The starting design, a 124-residue nanobody, sat against a bacterial WH2 domain-containing protein mainly through CDR2, with CDR1 and CDR3 making further contacts. All structures and outcomes described here were computed from models of the complex, and none was measured. Residues are numbered sequentially along each chain, not by an antibody scheme.

Target sequence: MKPKLRVWVTFGDDLKFGDGRARLLEAIEQRGSLKKAAEAFEMSYRNAWGYLRELEHAAGFKFVERAPGGGPESGMRLTDAGKRFLRHYRTFRSALEGSMKRHFEQSFRQTRATRPTRSTR

Starting design: EVQLVESGGGVVQPGRSLRLSCAASGGDFDDNAMHWVRQAPGKGLEWIGNIDMDENERYNPSLKSLVTISRDDSTNTLYLQMNSLRAEDTAIYYCARLTGPSASYTIPGGGGYWGKGTLVTVSS

Co-folded model of the target and the binder:
């Protein structure tokens, strides 16, 4: 028996940023190209572009920018704002996962004796 | 191998609601966007909507007020809730798994996995 956590940061009423969008952004940073990142996730370049455009519209800031040194396969990288948000998201997600595990252990450990109160003589 | 099996279709009266299910097996359900598509008699494929792995939902604008897509990753099941059904909603309803963590507005391309469909007939 294991707990599972699904969590999102929302922008406005509609867009959820969760592990899915986080993985795509990490792949862009790792591979230096939206095309290569999209291929790693077996999605079309057009769909990956739409996914990012949707995110940036909802967030009100850019997550990605063209890398210097252009060419036919011009690179893409995260903006400083994008990297910062991704770092905050991962820190937040990790902290919640830790808290969930602690509370799960406490809630499902029925046999632990109640801690004795200190008595005064 | 990935298998998708739709269920919940049948004959239903106009104005009623119906919930379709899609049972997925043989893959990582929670890492994939899931789509619903329908085909009315004599018509082409019509995209209904999708739900991505972050549970962002997208819908065909003409159907947005009538349908809700949800997923239960613990049971690998995709759902389509349809409300206020009309005769024009008579169709074969398909679930489809496309690759990648997509929040796309587009109709699914040829790639991916499709179920065999479940028939919904709306008639008095």
């Amino acid at each position: 028996m294991k707990p599972k956590l699904r969590v999102w940061v929302t922008f406005g009423d509609d867009l959820k940023f969760g592990d899915g969008r986080a993985r795509l952004l990490e792949a862009i940073e790792q591979r230096g190209s939206l095309k290569k990142a999209a291929e790693a996730f077996e999605m079309s370049y057009r769909n990956a572009w739409g996914y990012l455009r949707e995110l940036e519209h909802a967030a009100g800031f850019k997550f990605v920018e063209r890398a210097p040194g252009g060419g036919p396969e011009s690179g893409m990288r995260l903006t400083d704002a994008g990297k910062r948000f991704l770092r905050h998201y991962r820190t937040f997600r990790s902290a919640l996962e830790g808290s969930m595990k602690r509370h799960f252990e406490q809630s499902f450990r029925q046999t632990r004796a109640t801690r004795p109160t200190r008595s005064t003589r | 191998e990935v298998q998708l099996v739709e269920s919940g279709g049948g004959v239903v009266q106009p104005g009623r609601s119906l919930r379709l299910s899609c049972a997925a097996s043989g893959g990582d359900f929670d890492d994939n966007a899931m789509h619903w598509v329908r085909q009315a008699p004599g018509k082409g494929l019509e995209w209904i909507g999708n739900i991505d792995m972050d549970e962002n939902e997208r819908y065909n604008p003409s159907l947005k007020s009538l349908v809700t897509i949800s997923r239960d990753d613990s049971t690998n099941t995709l759902y389509l809730q349809m409300n206020s059904l009309r005769a024009e909603d008579t169709a074969i309803y398909y679930c489809a798994r496309l690759t990648g963590p997509s929040a796309s507005y587009t109709i699914p391309g040829g790639g991916g996995y499709w179920g065999k469909g479940t028939l919904v007939t709306v008639s008095s």

In CDR2, Met53 to Asn56 lay along the target's strands and the start of the helix bearing Gly20 and Arg21. Salt bridges surrounded them: binder Asp30, Asp31 and Asp52 paired with target Lys4, Arg23 and Arg21, respectively, binder Glu55 and framework Asp73 with target Arg6, and binder Arg58 with target Glu54. In CDR3, Pro101 and Ala103 rested on target Phe41 and Tyr51. Each trial mutated the best design so far, the incumbent, and was judged against it.

The first trial was Asp52→Met/Thr99→His. Asp52 had paired with target Arg21, while Thr99 in CDR3 grazed target Glu42. In predicted binding, the advantage went to the incumbent. The variant could not be placed reliably, perhaps because methionine cannot form the salt bridge, although the two mutations were not separated.

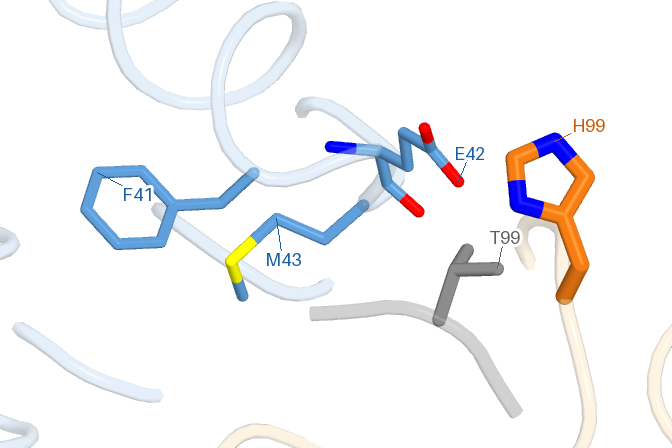
Thr99→His, with the variant laid onto the earlier pose, showing the old side chain in gray, the new in orange and target Phe41, Glu42 and Met43 in blue. These views use one predicted model apiece and draw its polar contacts as dashes; a bond that most other predictions lack is treated as absent in the text.

Ser102→Gly removed a CDR3 side chain that brushed target Met43, Asn47 and Tyr51. The predicted outcome for target engagement was an improvement, and the mutation was carried forward. Glycine made no persistent contact, so any benefit may have come from greater backbone freedom in the loop.

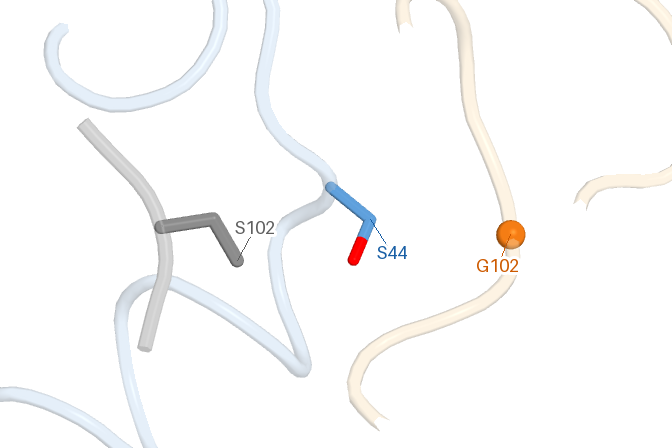
Ser102→Gly near target Ser44, with the old binder laid onto the new pose.

Asp30→Glu lengthened the CDR1 acid paired with target Lys4. In the models, this variant performed far better than the incumbent and replaced it. Glu30 only skimmed target Arg23, but binder Asp31 now packed against target Phe41, and binder Asp54 against target Lys16 and Arg21. The gain may therefore have reflected closer seating of both loops.

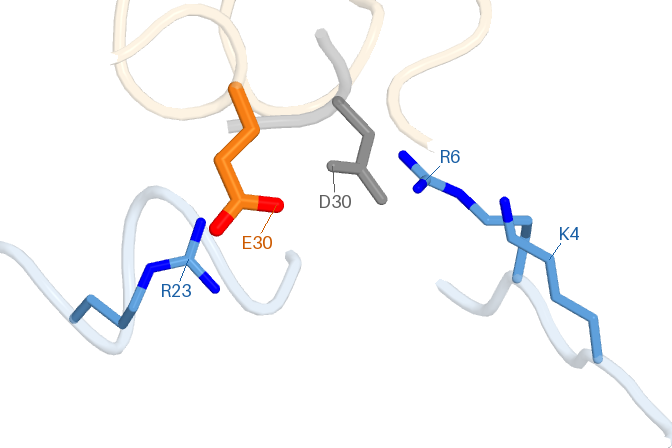
Asp30→Glu with target Lys4, Arg6 and Arg23.

Leu98→Phe enlarged a CDR3 residue in marginal contact with target Asn47. Predicted affinity went down, and leucine was retained. The ring made the same marginal contact, which left the decline unexplained.

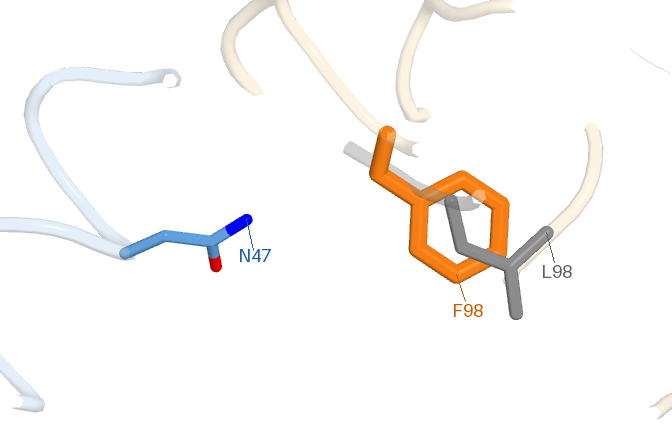
Leu98→Phe beside target Asn47.

Asp54→Gly removed a CDR2 carboxylate that hydrogen-bonded to the backbone of target Gly18, Gly20 and Arg21 and formed a salt bridge with that arginine. The residue also lay against target Lys16 and bonded through its backbone to target Trp8. Interaction was predicted to be strongly disfavoured, and no dependable pose emerged. Aspartate suits the exposed amide groups at the start of a helix, and glycine presumably left them unsatisfied.

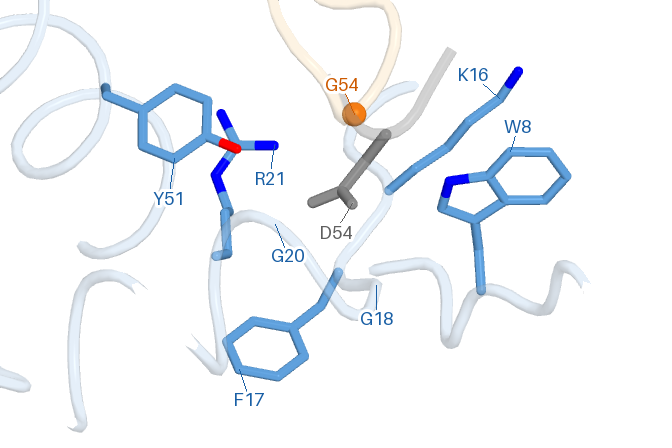
Asp54→Gly among target Trp8, Lys16, Gly18, Gly20 and Arg21.

Asn32→Tyr replaced a CDR1 amide hydrogen-bonded to the backbone of target Phe41. Computed binding gave the incumbent a large advantage. Tyr32 scarcely reached target Glu42, and the packing gained earlier by binder Asp31 on target Phe41 and binder Asp54 on target Lys16 disappeared. New bonds formed elsewhere, to target Lys4 and Arg6, suggesting that the bulky ring had shifted the binder.

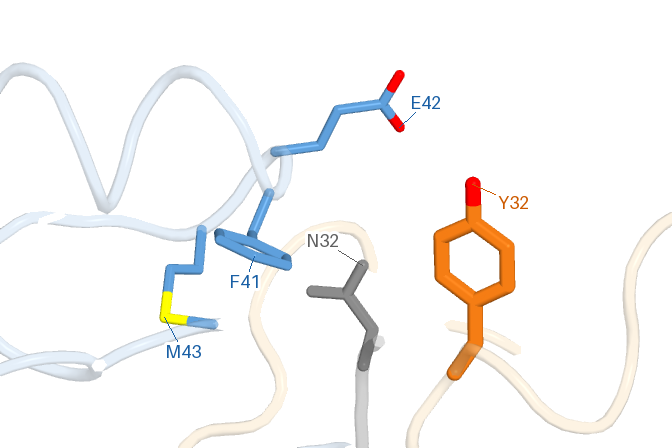
Asn32→Tyr beside target Phe41, Glu42 and Met43.

Asn56→Tyr altered a CDR2 residue that rested on target Lys16 and hydrogen-bonded to its backbone. The modelled outcome for engagement was a large loss. The binder's placement became uncertain, probably because tyrosine could not reproduce the short amide's bond to the strand.

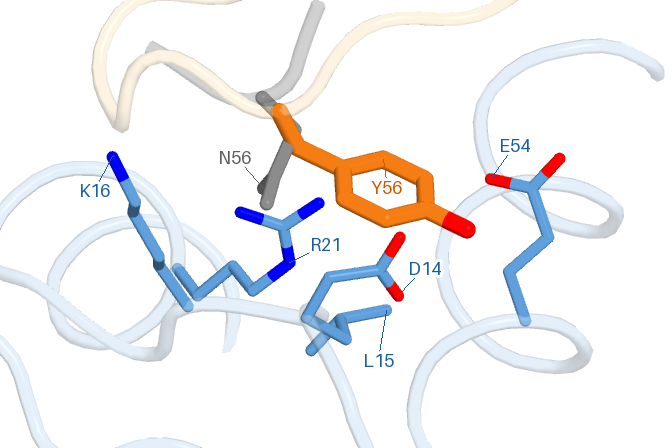
Asn56→Tyr near target Asp14, Leu15 and Lys16.

Glu30→Asp/Glu55→Gln changed two loops. Glu30 had lightly touched target Arg23, while Glu55 paired with target Arg6, lay on target Trp8 and made a backbone hydrogen bond to target Lys16. The variant was predicted to perform far worse than the incumbent, and it had no well-defined pose. Returning to Asp30 may have undone the earlier gain, but the share of each mutation was unknown.

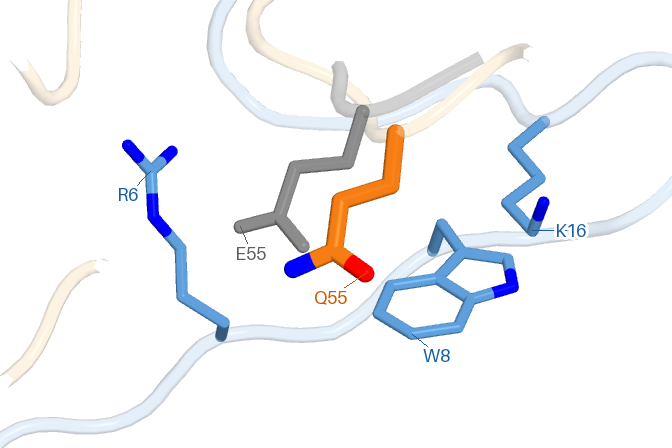
Glu55→Gln with target Arg6, Trp8 and Lys16.

Met53→Tyr put a ring where a flexible CDR2 side chain had nestled against target Gly20 and Tyr51. Predicted affinity fell sharply. No convincing complex was obtained, and a rigid aromatic group may not have fitted so close to the helix backbone.

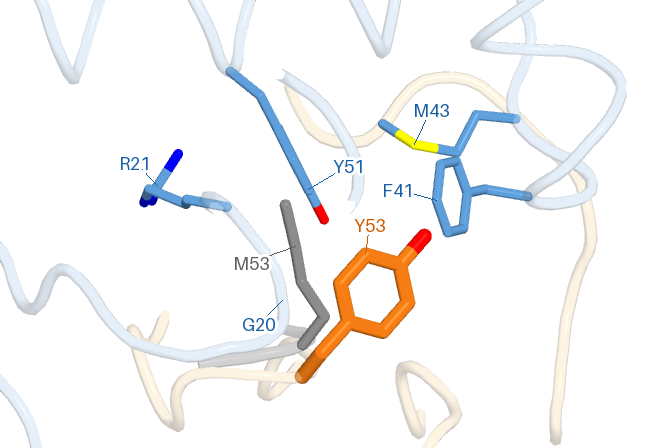
Met53→Tyr near target Gly20, Arg21 and Tyr51.

Asp54→Arg reversed the charge of the residue bonded to target Gly18, Gly20 and Arg21. Under this variant, interaction was expected to be heavily disfavoured. The models settled on no clear pose, consistent with a long cation being unwelcome beside both the backbone amides and target Arg21.

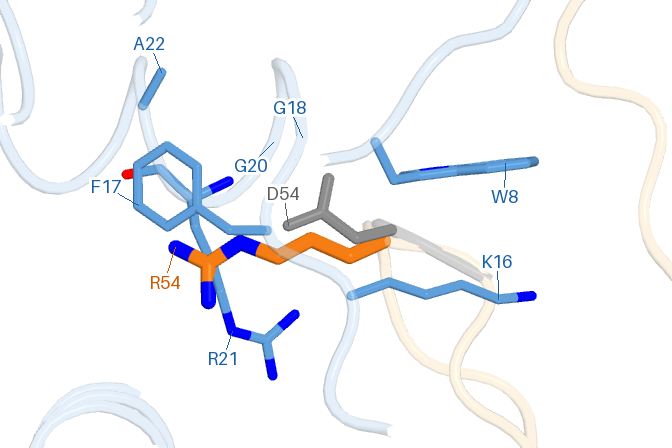
Asp54→Arg, with the variant laid onto the earlier pose, near target Gly18, Gly20 and Arg21.

Asp28→Glu/Asp54→Leu changed the same helix-binding residue together with Asp28 in CDR1, whose backbone hydrogen-bonded to target Glu42. The predicted advantage lay with the incumbent by a wide margin. The variant could not be positioned with confidence. Leucine resembles aspartate in shape but its side chain accepts no hydrogen bonds, a plausible cause, though Glu28 may have contributed.

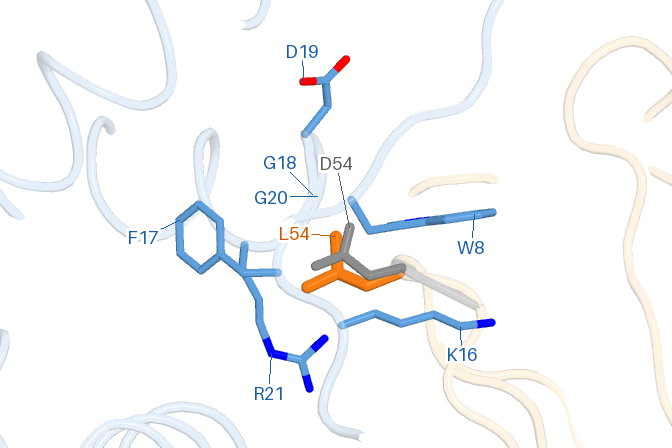
Asp54→Leu, with the variant laid onto the earlier pose, near target Gly18, Asp19, Gly20 and Arg21.

Glu55→Val removed the CDR2 charge that paired with target Arg6 beside target Trp8. The computed outcome for engagement was essentially no change, and the incumbent stayed. Val55 packed against target Trp8 and Lys16 and kept the backbone bond to the latter, while binder Glu30 gained a salt bridge to target Arg23. These contacts may have offset the lost pairing.

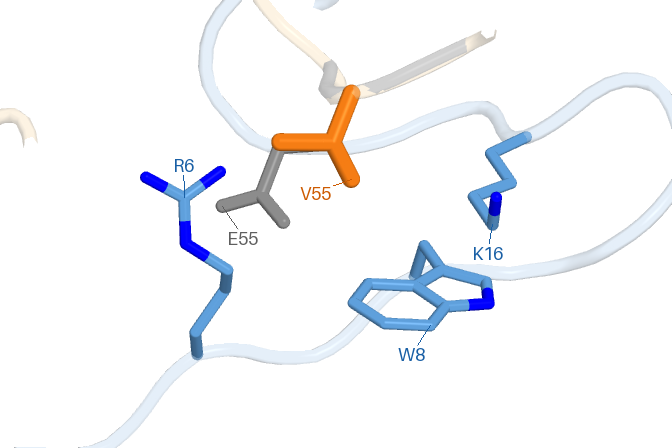
Glu55→Val with target Arg6, Trp8 and Lys16.

Glu55→Leu replaced the same partner of target Arg6 with a larger hydrophobic residue. In the models, it performed about on par with the incumbent and was not adopted. Leu55 leaned on target Arg6 and retained the bond to target Lys16. Binder Met53 gained a backbone bond to target Arg6 as binder Asp54 lost its own to target Trp8. A charge at position 55 thus appeared dispensable.

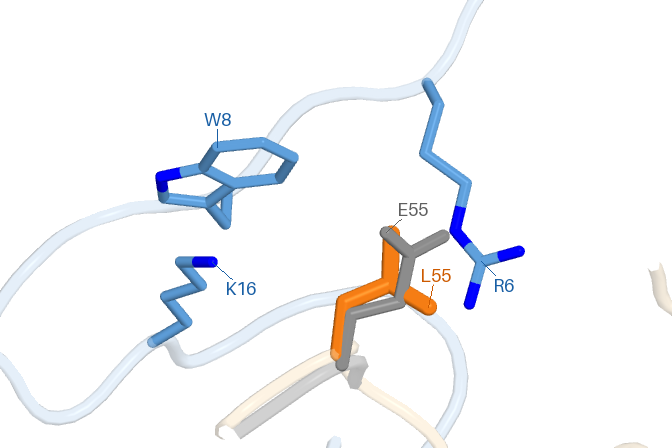
Glu55→Leu with target Arg6, Trp8 and Lys16.

Asp54→Gly/Leu98→Ile combined removal of the carboxylate at target Gly18, Gly20 and Arg21 with a change to the residue grazing target Asn47. Predicted affinity dropped steeply. As with Gly54 alone, there was no reliable pose, so the missing carboxylate was probably enough to explain the result.

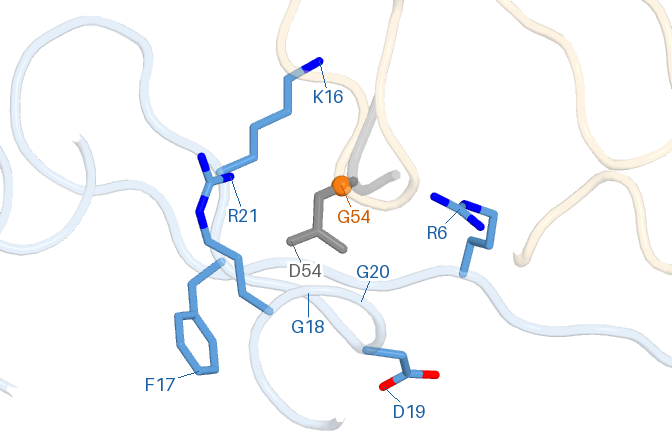
Asp54→Gly near target Lys16, Gly18, Gly20 and Arg21.

Asp28→Thr/Gly102→Ser replaced the acid whose backbone bonded to target Glu42 and restored serine where glycine now lightly touched target Asn47. Interaction was predicted to be favoured, and both mutations were carried forward. Thr28 packed against target Phe41 and Glu42 and hydrogen-bonded to the latter, whereas Ser102 only brushed target Tyr51 and Glu54. A neutral hydroxyl may suit the neighbourhood of a glutamate better than another acid does, but the trial did not isolate that effect.

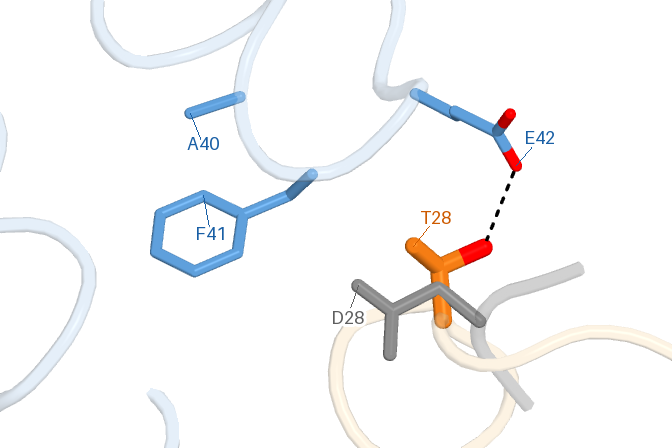
Asp28→Thr beside target Ala40, Phe41 and Glu42.

Asp52→Glu extended the CDR2 acid that paired with target Arg21 and lay near the like-charged target Glu54. Modelled binding gave a large advantage to the incumbent. No trustworthy pose was found despite the conserved charge, suggesting that the extra methylene misplaced the carboxylate between those two residues.

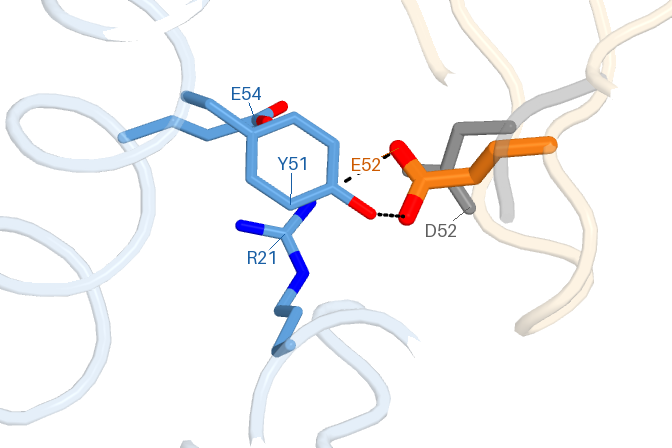
Asp52→Glu with target Arg21, Tyr51 and Glu54.

Asn32→Asp put an acid in place of the amide bonded to the backbone of target Phe41. The predicted outcome for engagement was a loss. Asp32 instead lay against target Met43 and Tyr51, hydrogen-bonding to the tyrosine, while target Glu42 lost its hydrogen bond from binder Thr28 and its salt bridge with binder Arg97. Like tyrosine, aspartate apparently could not replace the amide as a donor to the backbone.

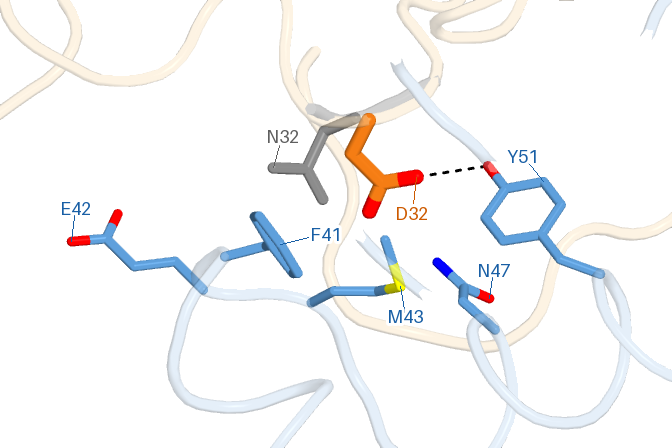
Asn32→Asp near target Phe41, Glu42, Met43 and Tyr51.

Thr28→Asp/Ala103→Gly changed the threonine on target Phe41 and Glu42 and a CDR3 alanine that by then had no stable contact. The variant was computed to perform worse than the incumbent. Asp28 still rested on target Phe41 but bonded to target Glu42 through its own backbone. Gly103 stayed out of steady contact, and binder Asn56 gained packing against target Leu15. Loss of the hydroxyl was a plausible cause, although an effect of Gly103 could not be excluded.

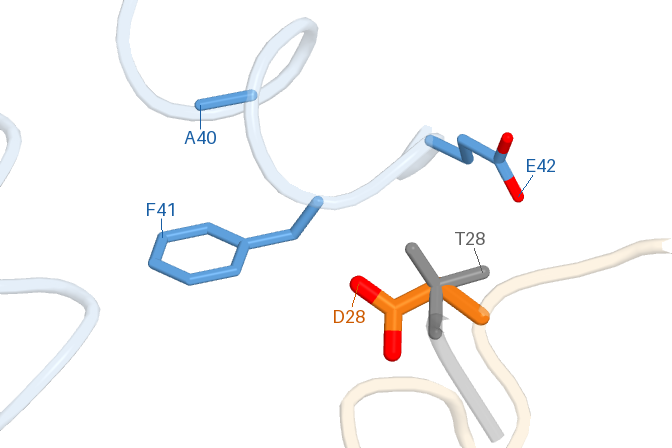
Thr28→Asp beside target Ala40, Phe41 and Glu42.

The best design of the series was Asp28→Thr/Asp30→Glu, position 102 having returned to serine. Its predicted binding was far better than that of the starting design, and its interface was modelled with confidence.

Final design: EVQLVESGGGVVQPGRSLRLSCAASGGTFEDNAMHWVRQAPGKGLEWIGNIDMDENERYNPSLKSLVTISRDDSTNTLYLQMNSLRAEDTAIYYCARLTGPSASYTIPGGGGYWGKGTLVTVSS

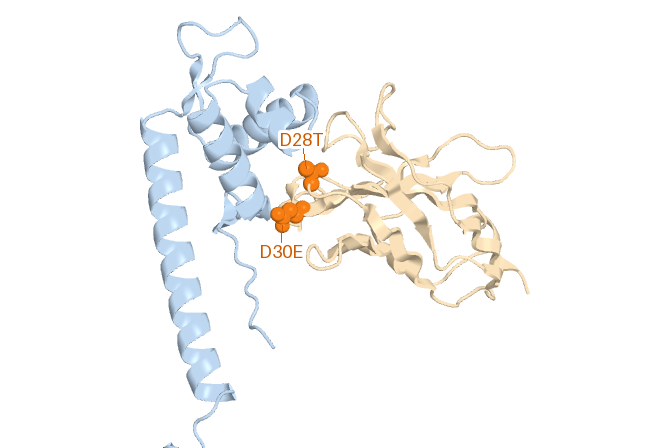
The final complex, with the target in pale blue, the binder in pale orange and the side chains that differ from the start as orange spheres.

Overall, the predictions favoured a binder anchored by closely fitted CDR2 side chains: Asp54 at the backbone of target Gly18, Gly20 and Arg21, the short Asp52 paired with that arginine, flexible Met53 against target Gly20 and Tyr51, and Asn56 on the backbone of target Lys16. Position 55 was more permissive, accepting valine or leucine with its backbone bond intact. In CDR1, they favoured Glu30 and Asp31 at target Arg23, the Asn32 amide at target Phe41 and, less certainly, threonine at position 28 beside target Glu42. CDR3 added support from Arg97 to Gly100, along target Glu42, Ser44 and Asn47. The predictions argued against aromatic replacements at binder positions 32, 53, 56 and 98, an acid at 32, a longer acid at 52, and removal or reversal of the charge at 54.